# Reading a binder interface one substitution at a time: a minibinder against pantetheine-phosphate adenylyltransferase

The target is pantetheine-phosphate adenylyltransferase from Pumilibacter, an enzyme of coenzyme A biosynthesis. The binder is a minibinder of 85 residues. Every structure and every outcome below is a computational prediction; no assay stands behind any of them.

Target sequence: MTDIGLLAGSFDPFTLGHYDIAVRAAKLFTHLYIGVAADTGNKRCVATLQERTEIVKKSVADISNVCVYTFDGFLTDFAKEIGASTVVRGLRTFKDFEYEKSLSQVYKSQWKDIETVFLISLPEFSHISGTIVRDLALSGGSLTGYVCESARKSVEKVYGRRG

Starting binder sequence: MSRKELYRQILENVIEAIPPESKEEEEKLKELKEKLEEAIEKGMSAKEMLEALEKIQEKYGGRSEKASGLLEMTIKIVKKELKKE

In silico complex, binder last:
Amino acid sequence: MTDIGLLAGSFDPFTLGHYDIAVRAAKLFTHLYIGVAADTGNKRCVATLQERTEIVKKSVADISNVCVYTFDGFLTDFAKEIGASTVVRGLRTFKDFEYEKSLSQVYKSQWKDIETVFLISLPEFSHISGTIVRDLALSGGSLTGYVCESARKSVEKVYGRRG
Amino acid sequence: MSRKELYRQILENVIEAIPPESKEEEEKLKELKEKLEEAIEKGMSAKEMLEALEKIQEKYGGRSEKASGLLEMTIKIVKKELKKE
């Protein structure tokens, strides 16, 4: 079993698709870190870093070998700092693969020992994205089946309509 | 990420994973967190952080599976930092 894996993303918000990947990744590593990326100058999440992180923590609270961190800057610098030489990414579509392949090459260019492992999304989660969850929450649609029940009310509060 | 920010997040995660057994213990954990946060801000060394985590592990490490696992993980992180010193 590989020692440390890193599943990183903006998680705006963390979805049931992300949870599926986290559970499966946690079985492959002694420890799984989930890194919530701070906004960069050119990328703005709808929710604050604190809000996104709380949703992740609530979502994965039942997984004993998972720990949640926030980071800013390049993922590879964070990965080095925490000793995670294996990055885990989920793949939903063919377009995801081309993007993720390019990203893994960038990581490798910054740290030669880093490896990227891909987990293919299960069919029942392949339709779930942060954009769809945000759109559902904003329009008052049901989030059941899109986010973890442990975090559903938090996602509704953060992304829902405010009257 | 700076050493201070890493240690702050380690402390936050570790304390959150410890279920207090009483209101008095909850207050003691809050006081411990505040004290260590201050020490981290002043420039806590890897050795000092490791000693703090090992003390927490000894007293609270068996309180839950999550607390036990997080302490093992975070002690390993800090030991790697200590080797660089």

The site on the target combines a strand running from C67 to target T70, a neighbouring strand with H31 and Y33, a loop around S64 and N65, and helix residues including K57, F78 and E81. It offers greasy and aromatic surface (Y33, C67, Y69, I82) beside polar and charged groups (K57, S64, N65, E81). The binder meets it with two helices, its first and its fourth, so most of the positions below lie there. For the starting design itself, the prediction settles on no reliable way of docking.

Each candidate is compared with the best design so far, called the parent. Before reading each answer, try to make your own guess.

## E65K + I77L

Predict the outcome of E65K + I77L, two substitutions on the binder's fourth helix, on complex formation with the target.

Complex formation is predicted to be favoured over the parent, and this candidate becomes the new parent. The starting design gives no trustworthy contacts to compare with. In the new model, binder L77 rests against the target's I82, while K65 only grazes S64. Leucine is a natural match for a greasy neighbour like I82, but the substitutions arrive together, so neither can be credited alone.

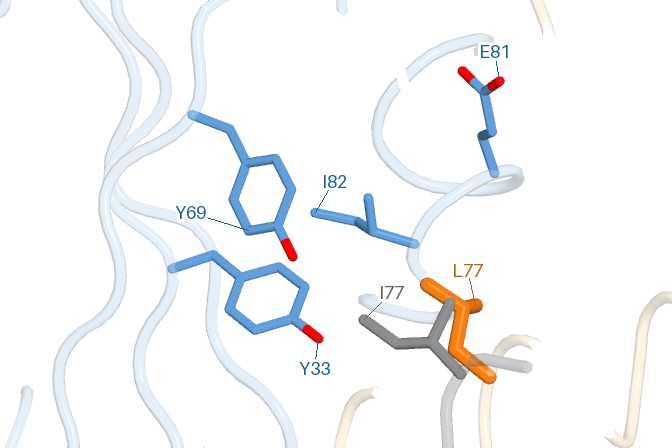
Close-up of I77L with target residues Y33, Y69, E81 and I82; the old side chain is gray, the new one orange and the target's residues blue. In every panel, a dashed line is a polar contact in that particular model; the text follows the consensus of the predictions, so the two can differ.

## N13G

What consequence does N13G, on the binder's first helix, have for the binding of the binder to the target?

Binding is predicted to become far weaker, so the parent stays. In the parent, N13 hydrogen-bonds to the target's K57 and to the backbone of V68, and also lies against C67. The candidate yields no dependable interface. Glycine has no side chain with which to make any of these contacts, which probably accounts for much of the loss.

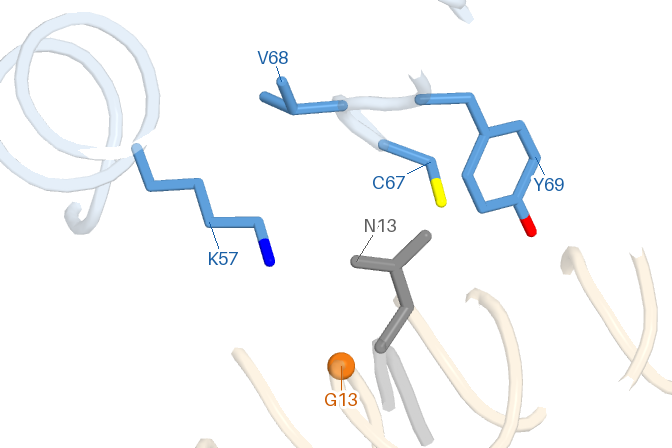
Close-up of N13G with target residues K57, C67, V68 and Y69.

## E12W + T74M

We are deciding which designs to keep: should the E12W + T74M variant, with one substitution on the first helix and one on the fourth, bind the target worse than the parent?

Yes, far worse, according to the prediction, and the parent is retained. Neither original residue does much: E12 brushes the target's K57, and T74 brushes Y69. Losing such light contacts hardly explains so large a fall. Both replacements are bulkier, so crowding is a possible cause, but the model offers no reliable pose in which to check it, and the two substitutions are not separated.

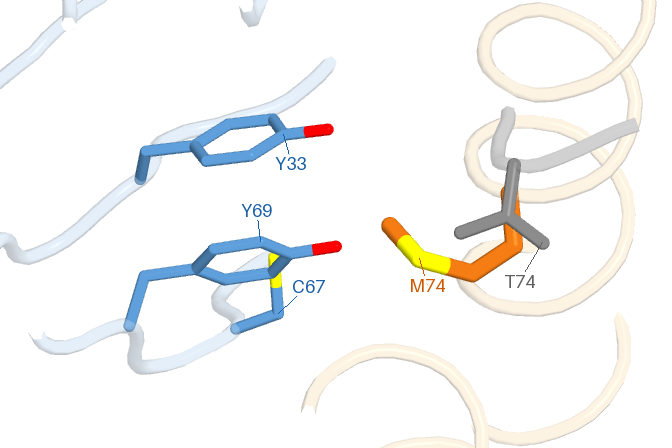
Close-up of T74M with target residues Y33, C67 and Y69.

## N13E + L77M

Is the N13E + L77M variant going to bind the target worse?

Yes, much worse, the prediction says, and the parent does not change. N13 again starts with its hydrogen bonds to K57 and the V68 backbone and its contact with C67; L77 starts against I82. No credible interface remains to show what E13 or M77 would do. Like glycine before it, glutamate lacks asparagine's short, neutral amide, which may be what this spot uses. How much L77M adds to the damage cannot be told from this pair.

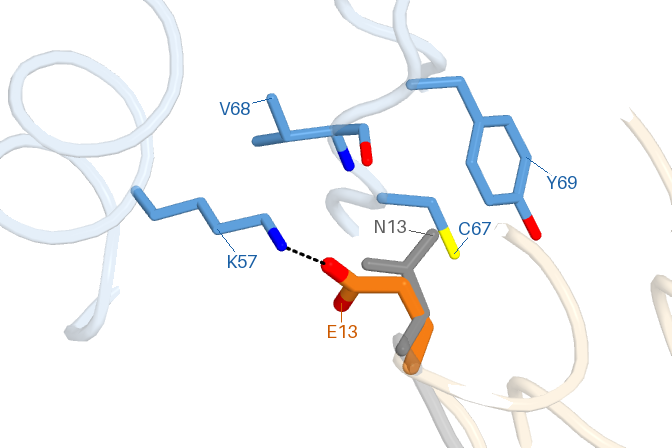
Close-up of N13E with target residues K57, C67, V68 and Y69.

## M1F + K66E

Say whether M1F + K66E, at the binder's first residue and on its fourth helix, hurts or helps binding to the target.

It hurts, and by a large predicted margin; the parent carries on. M1 sits against the target's F78 and E81. K66 has only light contact with a stretch of the target that includes V60, A61, I63, S64 and V66. The candidate has no well-defined pose. K66E reverses a charge and M1F swaps a flexible side chain for a rigid aromatic one, but the contacts do not show which change matters more.

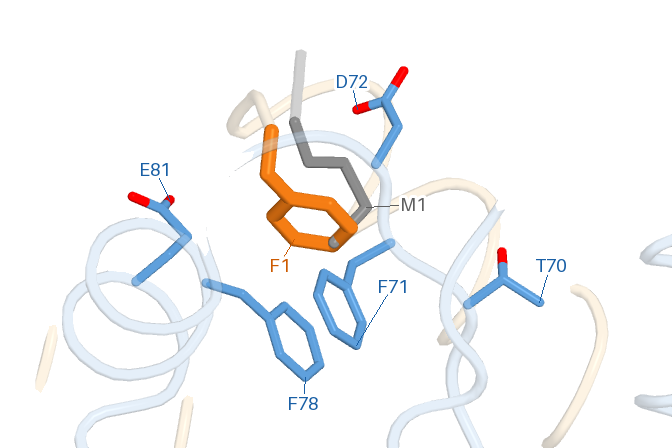
Close-up of M1F with target residues T70, F71, D72, F78 and E81.

## Q9E + E16K

If we introduced Q9E + E16K, both on the first helix, should we expect the binder to improve?

No, a steep decline is expected, and the parent remains in place. Q9 lies along the target's Y69 and T70 and hydrogen-bonds to T70, both to its side chain and to its backbone. E16 forms a salt bridge with K57, although it also sits near the target's E54, a like charge. With lysine at 16, that salt bridge to K57 becomes impossible, a likely part of the loss. The share due to Q9E stays open.

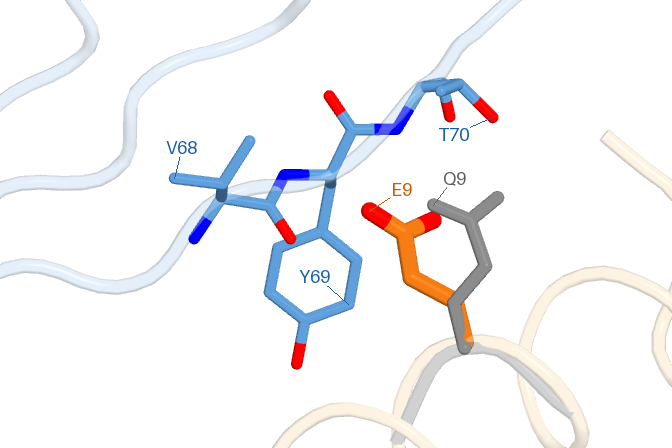
Close-up of Q9E, with the variant laid onto the parent's pose, and target residues V68, Y69 and T70.

## K80R

Predict the outcome of K80R, near the end of the binder's fourth helix, on complex formation with the target.

Complex formation is predicted to be essentially unaffected, and the parent is kept. The binder's K80 has no lasting contact with the target. R80 gains a hydrogen bond to the backbone of the target's own K80, and the binder's E16 no longer sits close to E54. Both changes look useful on paper, yet neither moves the prediction appreciably. The positive charge is preserved, which fits a quiet result.

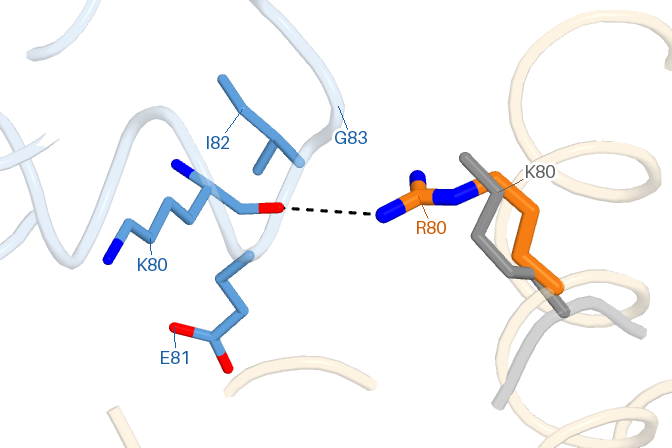
Close-up of K80R with target residues K80, E81, I82 and G83.

## Q9K

What consequence does Q9K, a single substitution on the first helix, have for the binding of the binder to the target?

Binding is predicted to become weaker, so the parent stands. Q9 gives up its place beside Y69 and T70 and its hydrogen bonds to T70, and the candidate has no reliable pose to put in their place. Here the substitution is alone, so the loss belongs to position 9. Lysine replaces a neutral amide with a longer, charged side chain, and that is probably a poor exchange at this spot.

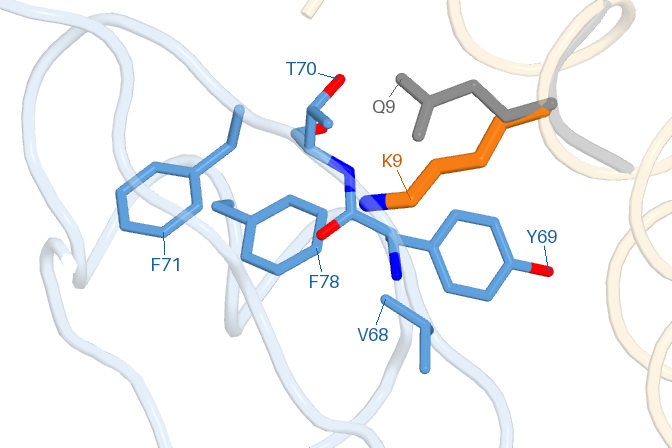
Close-up of Q9K, with the variant laid onto the parent's pose, and target residues V68, Y69, T70, F71 and F78.

## G69M

We are choosing what to keep: should the G69M variant, altered on the fourth helix, bind the target worse than the parent?

No, about equally well, by the prediction, and the parent is unchanged. G69 just reaches H31, whereas M69 lies against H31, S64 and N65. That is clearly more contact, without a clear gain. Perhaps a greasy side chain earns little beside such polar neighbours. The lesson is that added contact does not guarantee better predicted binding.

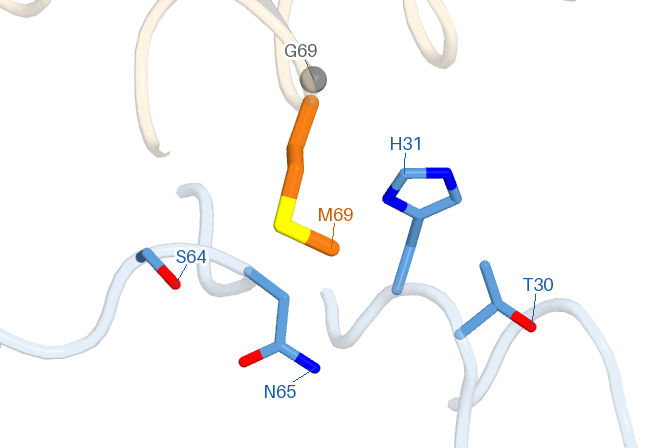
Close-up of G69M with target residues T30, H31, S64 and N65.

## L70T

Is the L70T variant, also altered on the fourth helix, going to bind the target worse?

No, far better, the prediction says, and this candidate becomes the new parent. The contact at the position itself looks much the same: L70 lay against the target's C67, and so does T70. Elsewhere, M73 gains contact with N65 and V66, while Q9 loses its contact with the target's T70 and N13 loses its hydrogen bond to K57 and its contact with C67. This mixed balance does not explain so large a gain. The smaller threonine may let M73 settle closer, but that is only a tentative reading.

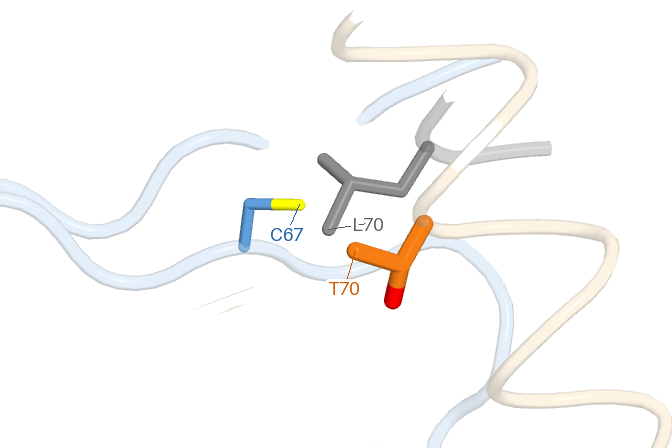
Close-up of L70T with target residue C67.

## K76D + K80R

Say whether K76D + K80R, both on the fourth helix, hurts or helps the binder's binding to the target.

It helps, by prediction, and the candidate becomes the parent. The contacts make this a surprise: K76 gives up a salt bridge with the target's D3, and D76 only skims T2, I4 and H31. R80 has light contact with I82 and G83, much as the binder's K80 had with its surroundings. The one clear gain is a hydrogen bond from the backbone of M73 to Y33. K80R made little difference by itself in an earlier parent, which hints at K76D, but the background has since changed and the contacts do not settle it.

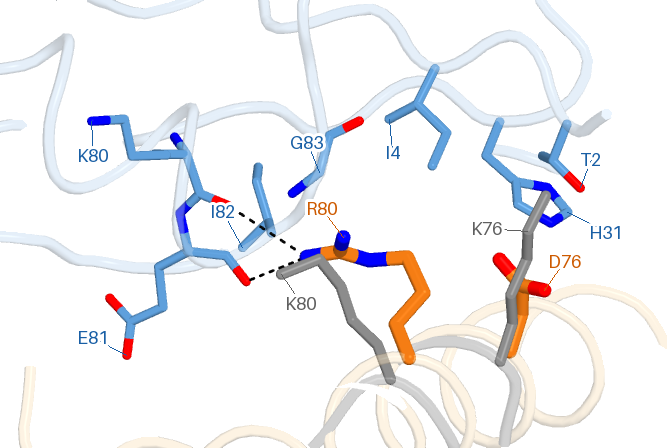
Close-up of K76D and K80R with target residues T2, I4, H31, K80, E81, I82 and G83.

## Q9L + D76K

If we introduced Q9L + D76K, the second of which restores the original lysine, should we expect the binder to improve?

No, expect a sharp decline; the parent is retained. Q9 lies against Y69 and hydrogen-bonds to the side chain and backbone of the target's T70, while D76 has only faint contacts. The candidate loses any well-defined interface. Leucine cannot make a side-chain hydrogen bond, a plausible reason for part of the fall. D76K may contribute too, and this pair cannot say how much.

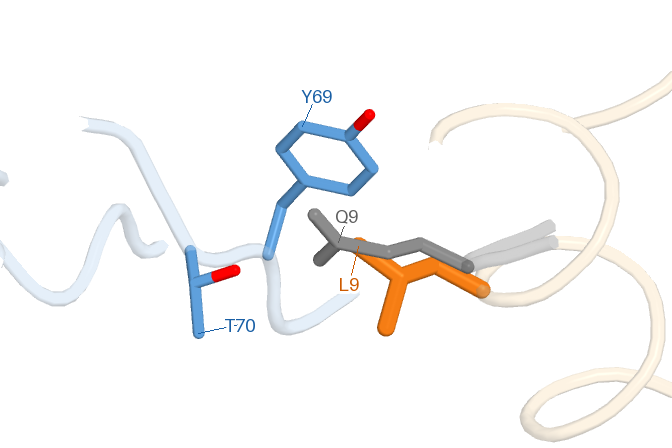
Close-up of Q9L with target residues Y69 and T70.

## K65E

Predict the outcome of K65E, which returns position 65 to its original glutamate, on complex formation with the target.

Complex formation is predicted to stay about the same, and the parent keeps K65. Lysine and glutamate each do no more than graze S64. With so little contact either way, the charge at this position probably matters little in this background.

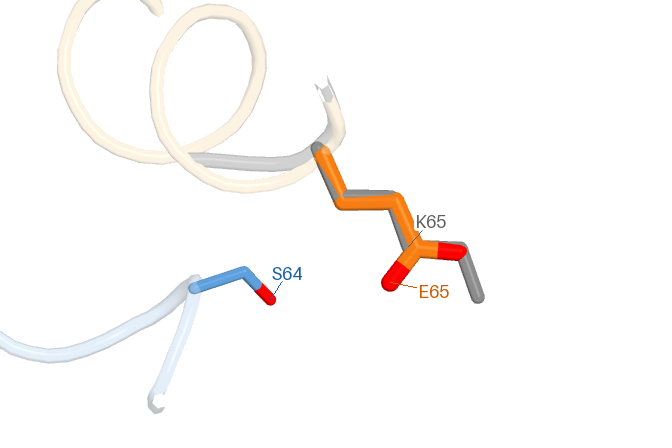
Close-up of K65E with target residue S64.

## G69Q + T74S

What consequence does G69Q + T74S, on the fourth helix, have for the binding of the binder to the target?

Binding is predicted to become stronger, and this candidate becomes the parent. G69 merely grazed S64; Q69 hydrogen-bonds to S64 and lies against both S64 and N65. S74 keeps the faint touch on Y69 that T74 had. Elsewhere the changes are mixed: N13 regains its hydrogen bond to K57, and M1 and K65 gain contact with E81 and S64, while L6, K66 and M73 each lose a contact. Methionine at 69 reached the same loop without a clear gain, so glutamine's polarity may be what helps, though T74S came along with it.

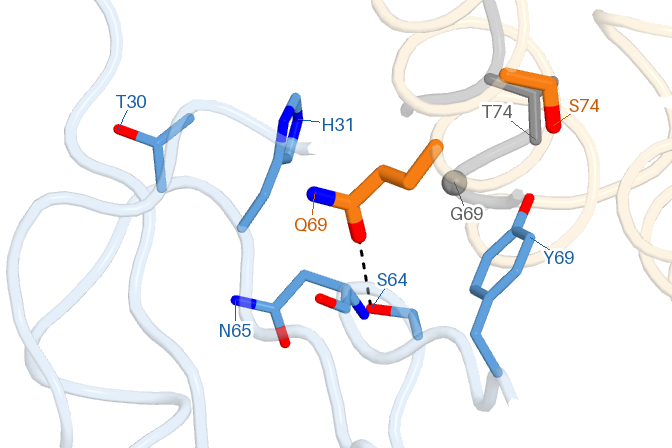
Close-up of G69Q and T74S with target residues T30, H31, S64, N65 and Y69.

## L6F + E21K

We are choosing what to keep: should the L6F + E21K variant, with one substitution on the first helix and one in a loop, bind the target worse than the parent?

No, about the same, by the prediction, and the parent stays. L6 brushes Y69 and E81, while F6 lies more fully against Y69, E81 and I82. Position 21 has no lasting contact before or after. The larger aromatic ring gains surface, but the prediction shows no clear benefit from it.

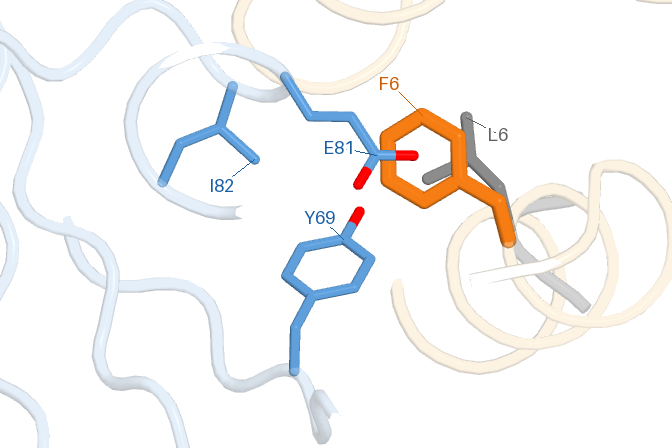
Close-up of L6F with target residues Y69, E81 and I82.

## T70E + M73W

Is the T70E + M73W variant, altered at neighbouring turns of the fourth helix, going to bind the target worse?

Yes, far worse, the prediction says, and the parent is kept. The binder's T70 lay against C67; E70 only skims V66 and C67. M73 touched H31, Y33, N65 and C67 and hydrogen-bonded to Y33 through its backbone; W73 holds on to H31 and N65 alone. Nearby, E72 loses H31, and L77 loses Y33 and Y69. A charged side chain beside C67 and a bulky one at 73 both seem ill suited, but their effects are not separated.

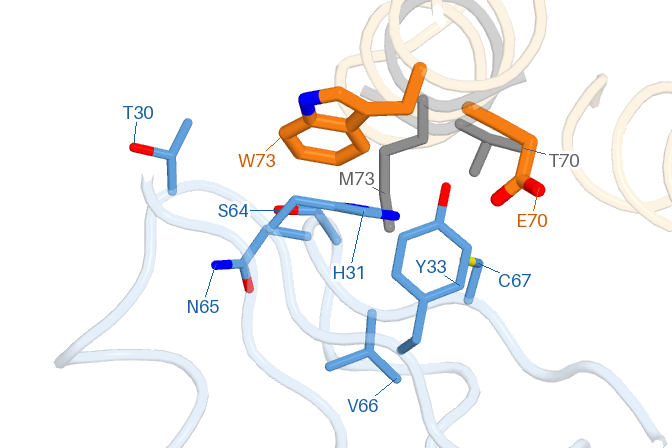
Close-up of T70E and M73W with target residues T30, H31, Y33, S64, N65, V66 and C67.

## I10V + K66L

Say whether I10V + K66L, on the first and fourth helices, hurts or helps the binder's binding to the target.

It hurts, by prediction, and the parent remains. V10 still lies against Y69, as I10 did. K66 had hydrogen bonds to the backbone of I63 and V66; L66 keeps contact with S64 but loses those bonds. M73 gains V66, which evidently does not make up the difference. Like glutamate earlier, leucine lacks lysine's positive charge, a plausible weakness at 66, though I10V may share the blame.

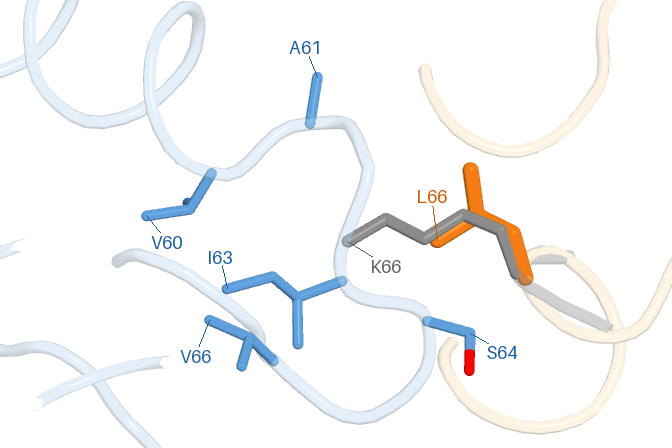
Close-up of K66L with target residues V60, A61, I63, S64 and V66.

## The best design

The overall best is the candidate made by G69Q + T74S. Relative to the start it carries E65K, G69Q, L70T, T74S, K76D, I77L and K80R, all on the fourth helix, and it is predicted to bind far better.

Final binder sequence: MSRKELYRQILENVIEAIPPESKEEEEKLKELKEKLEEAIEKGMSAKEMLEALEKIQEKYGGRSKKASQTLEMSIDLVKRELKKE

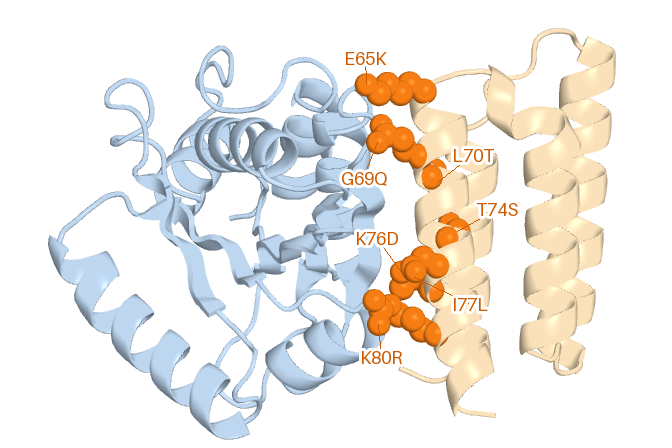
The whole final complex, with the target in pale blue, the binder in pale orange, and the side chains that differ from the start shown as orange spheres.

## What this target wants from a binder

On the first helix, the predictions favor neutral, hydrogen-bonding side chains at two positions. Keep glutamine at 9, where it meets Y69 and the target's T70: lysine alone weakened predicted binding, and glutamate and leucine each failed in pairs. Keep asparagine at 13, where it reaches K57 and the V68 backbone: glycine alone was very damaging, and glutamate failed in company. An acid at 16 suits K57, and the pair that put lysine there did badly.

On the fourth helix, threonine at 70 is the best-supported choice, since it brought a large predicted gain by itself, even if its contacts do not fully say why. Methionine at 73 spans H31, Y33, N65 and C67, and leucine at 77 fits the greasy surface of Y33, Y69 and I82. Glutamine at 69 suits the polar loop at S64 and N65, and lysine at 66 suits the nearby backbone; both readings rest partly on paired substitutions. Aspartate at 76 is favored only as part of a pair, and position 65 tolerates either charge.

What to avoid is swapping out the amides at 9 and 13, reversing the charge at 16, or combining a charge at 70 with a bulky ring at 73. Nor should added contact be chased for its own sake: larger side chains at 6 and 69 touched more of the target without a clear predicted benefit.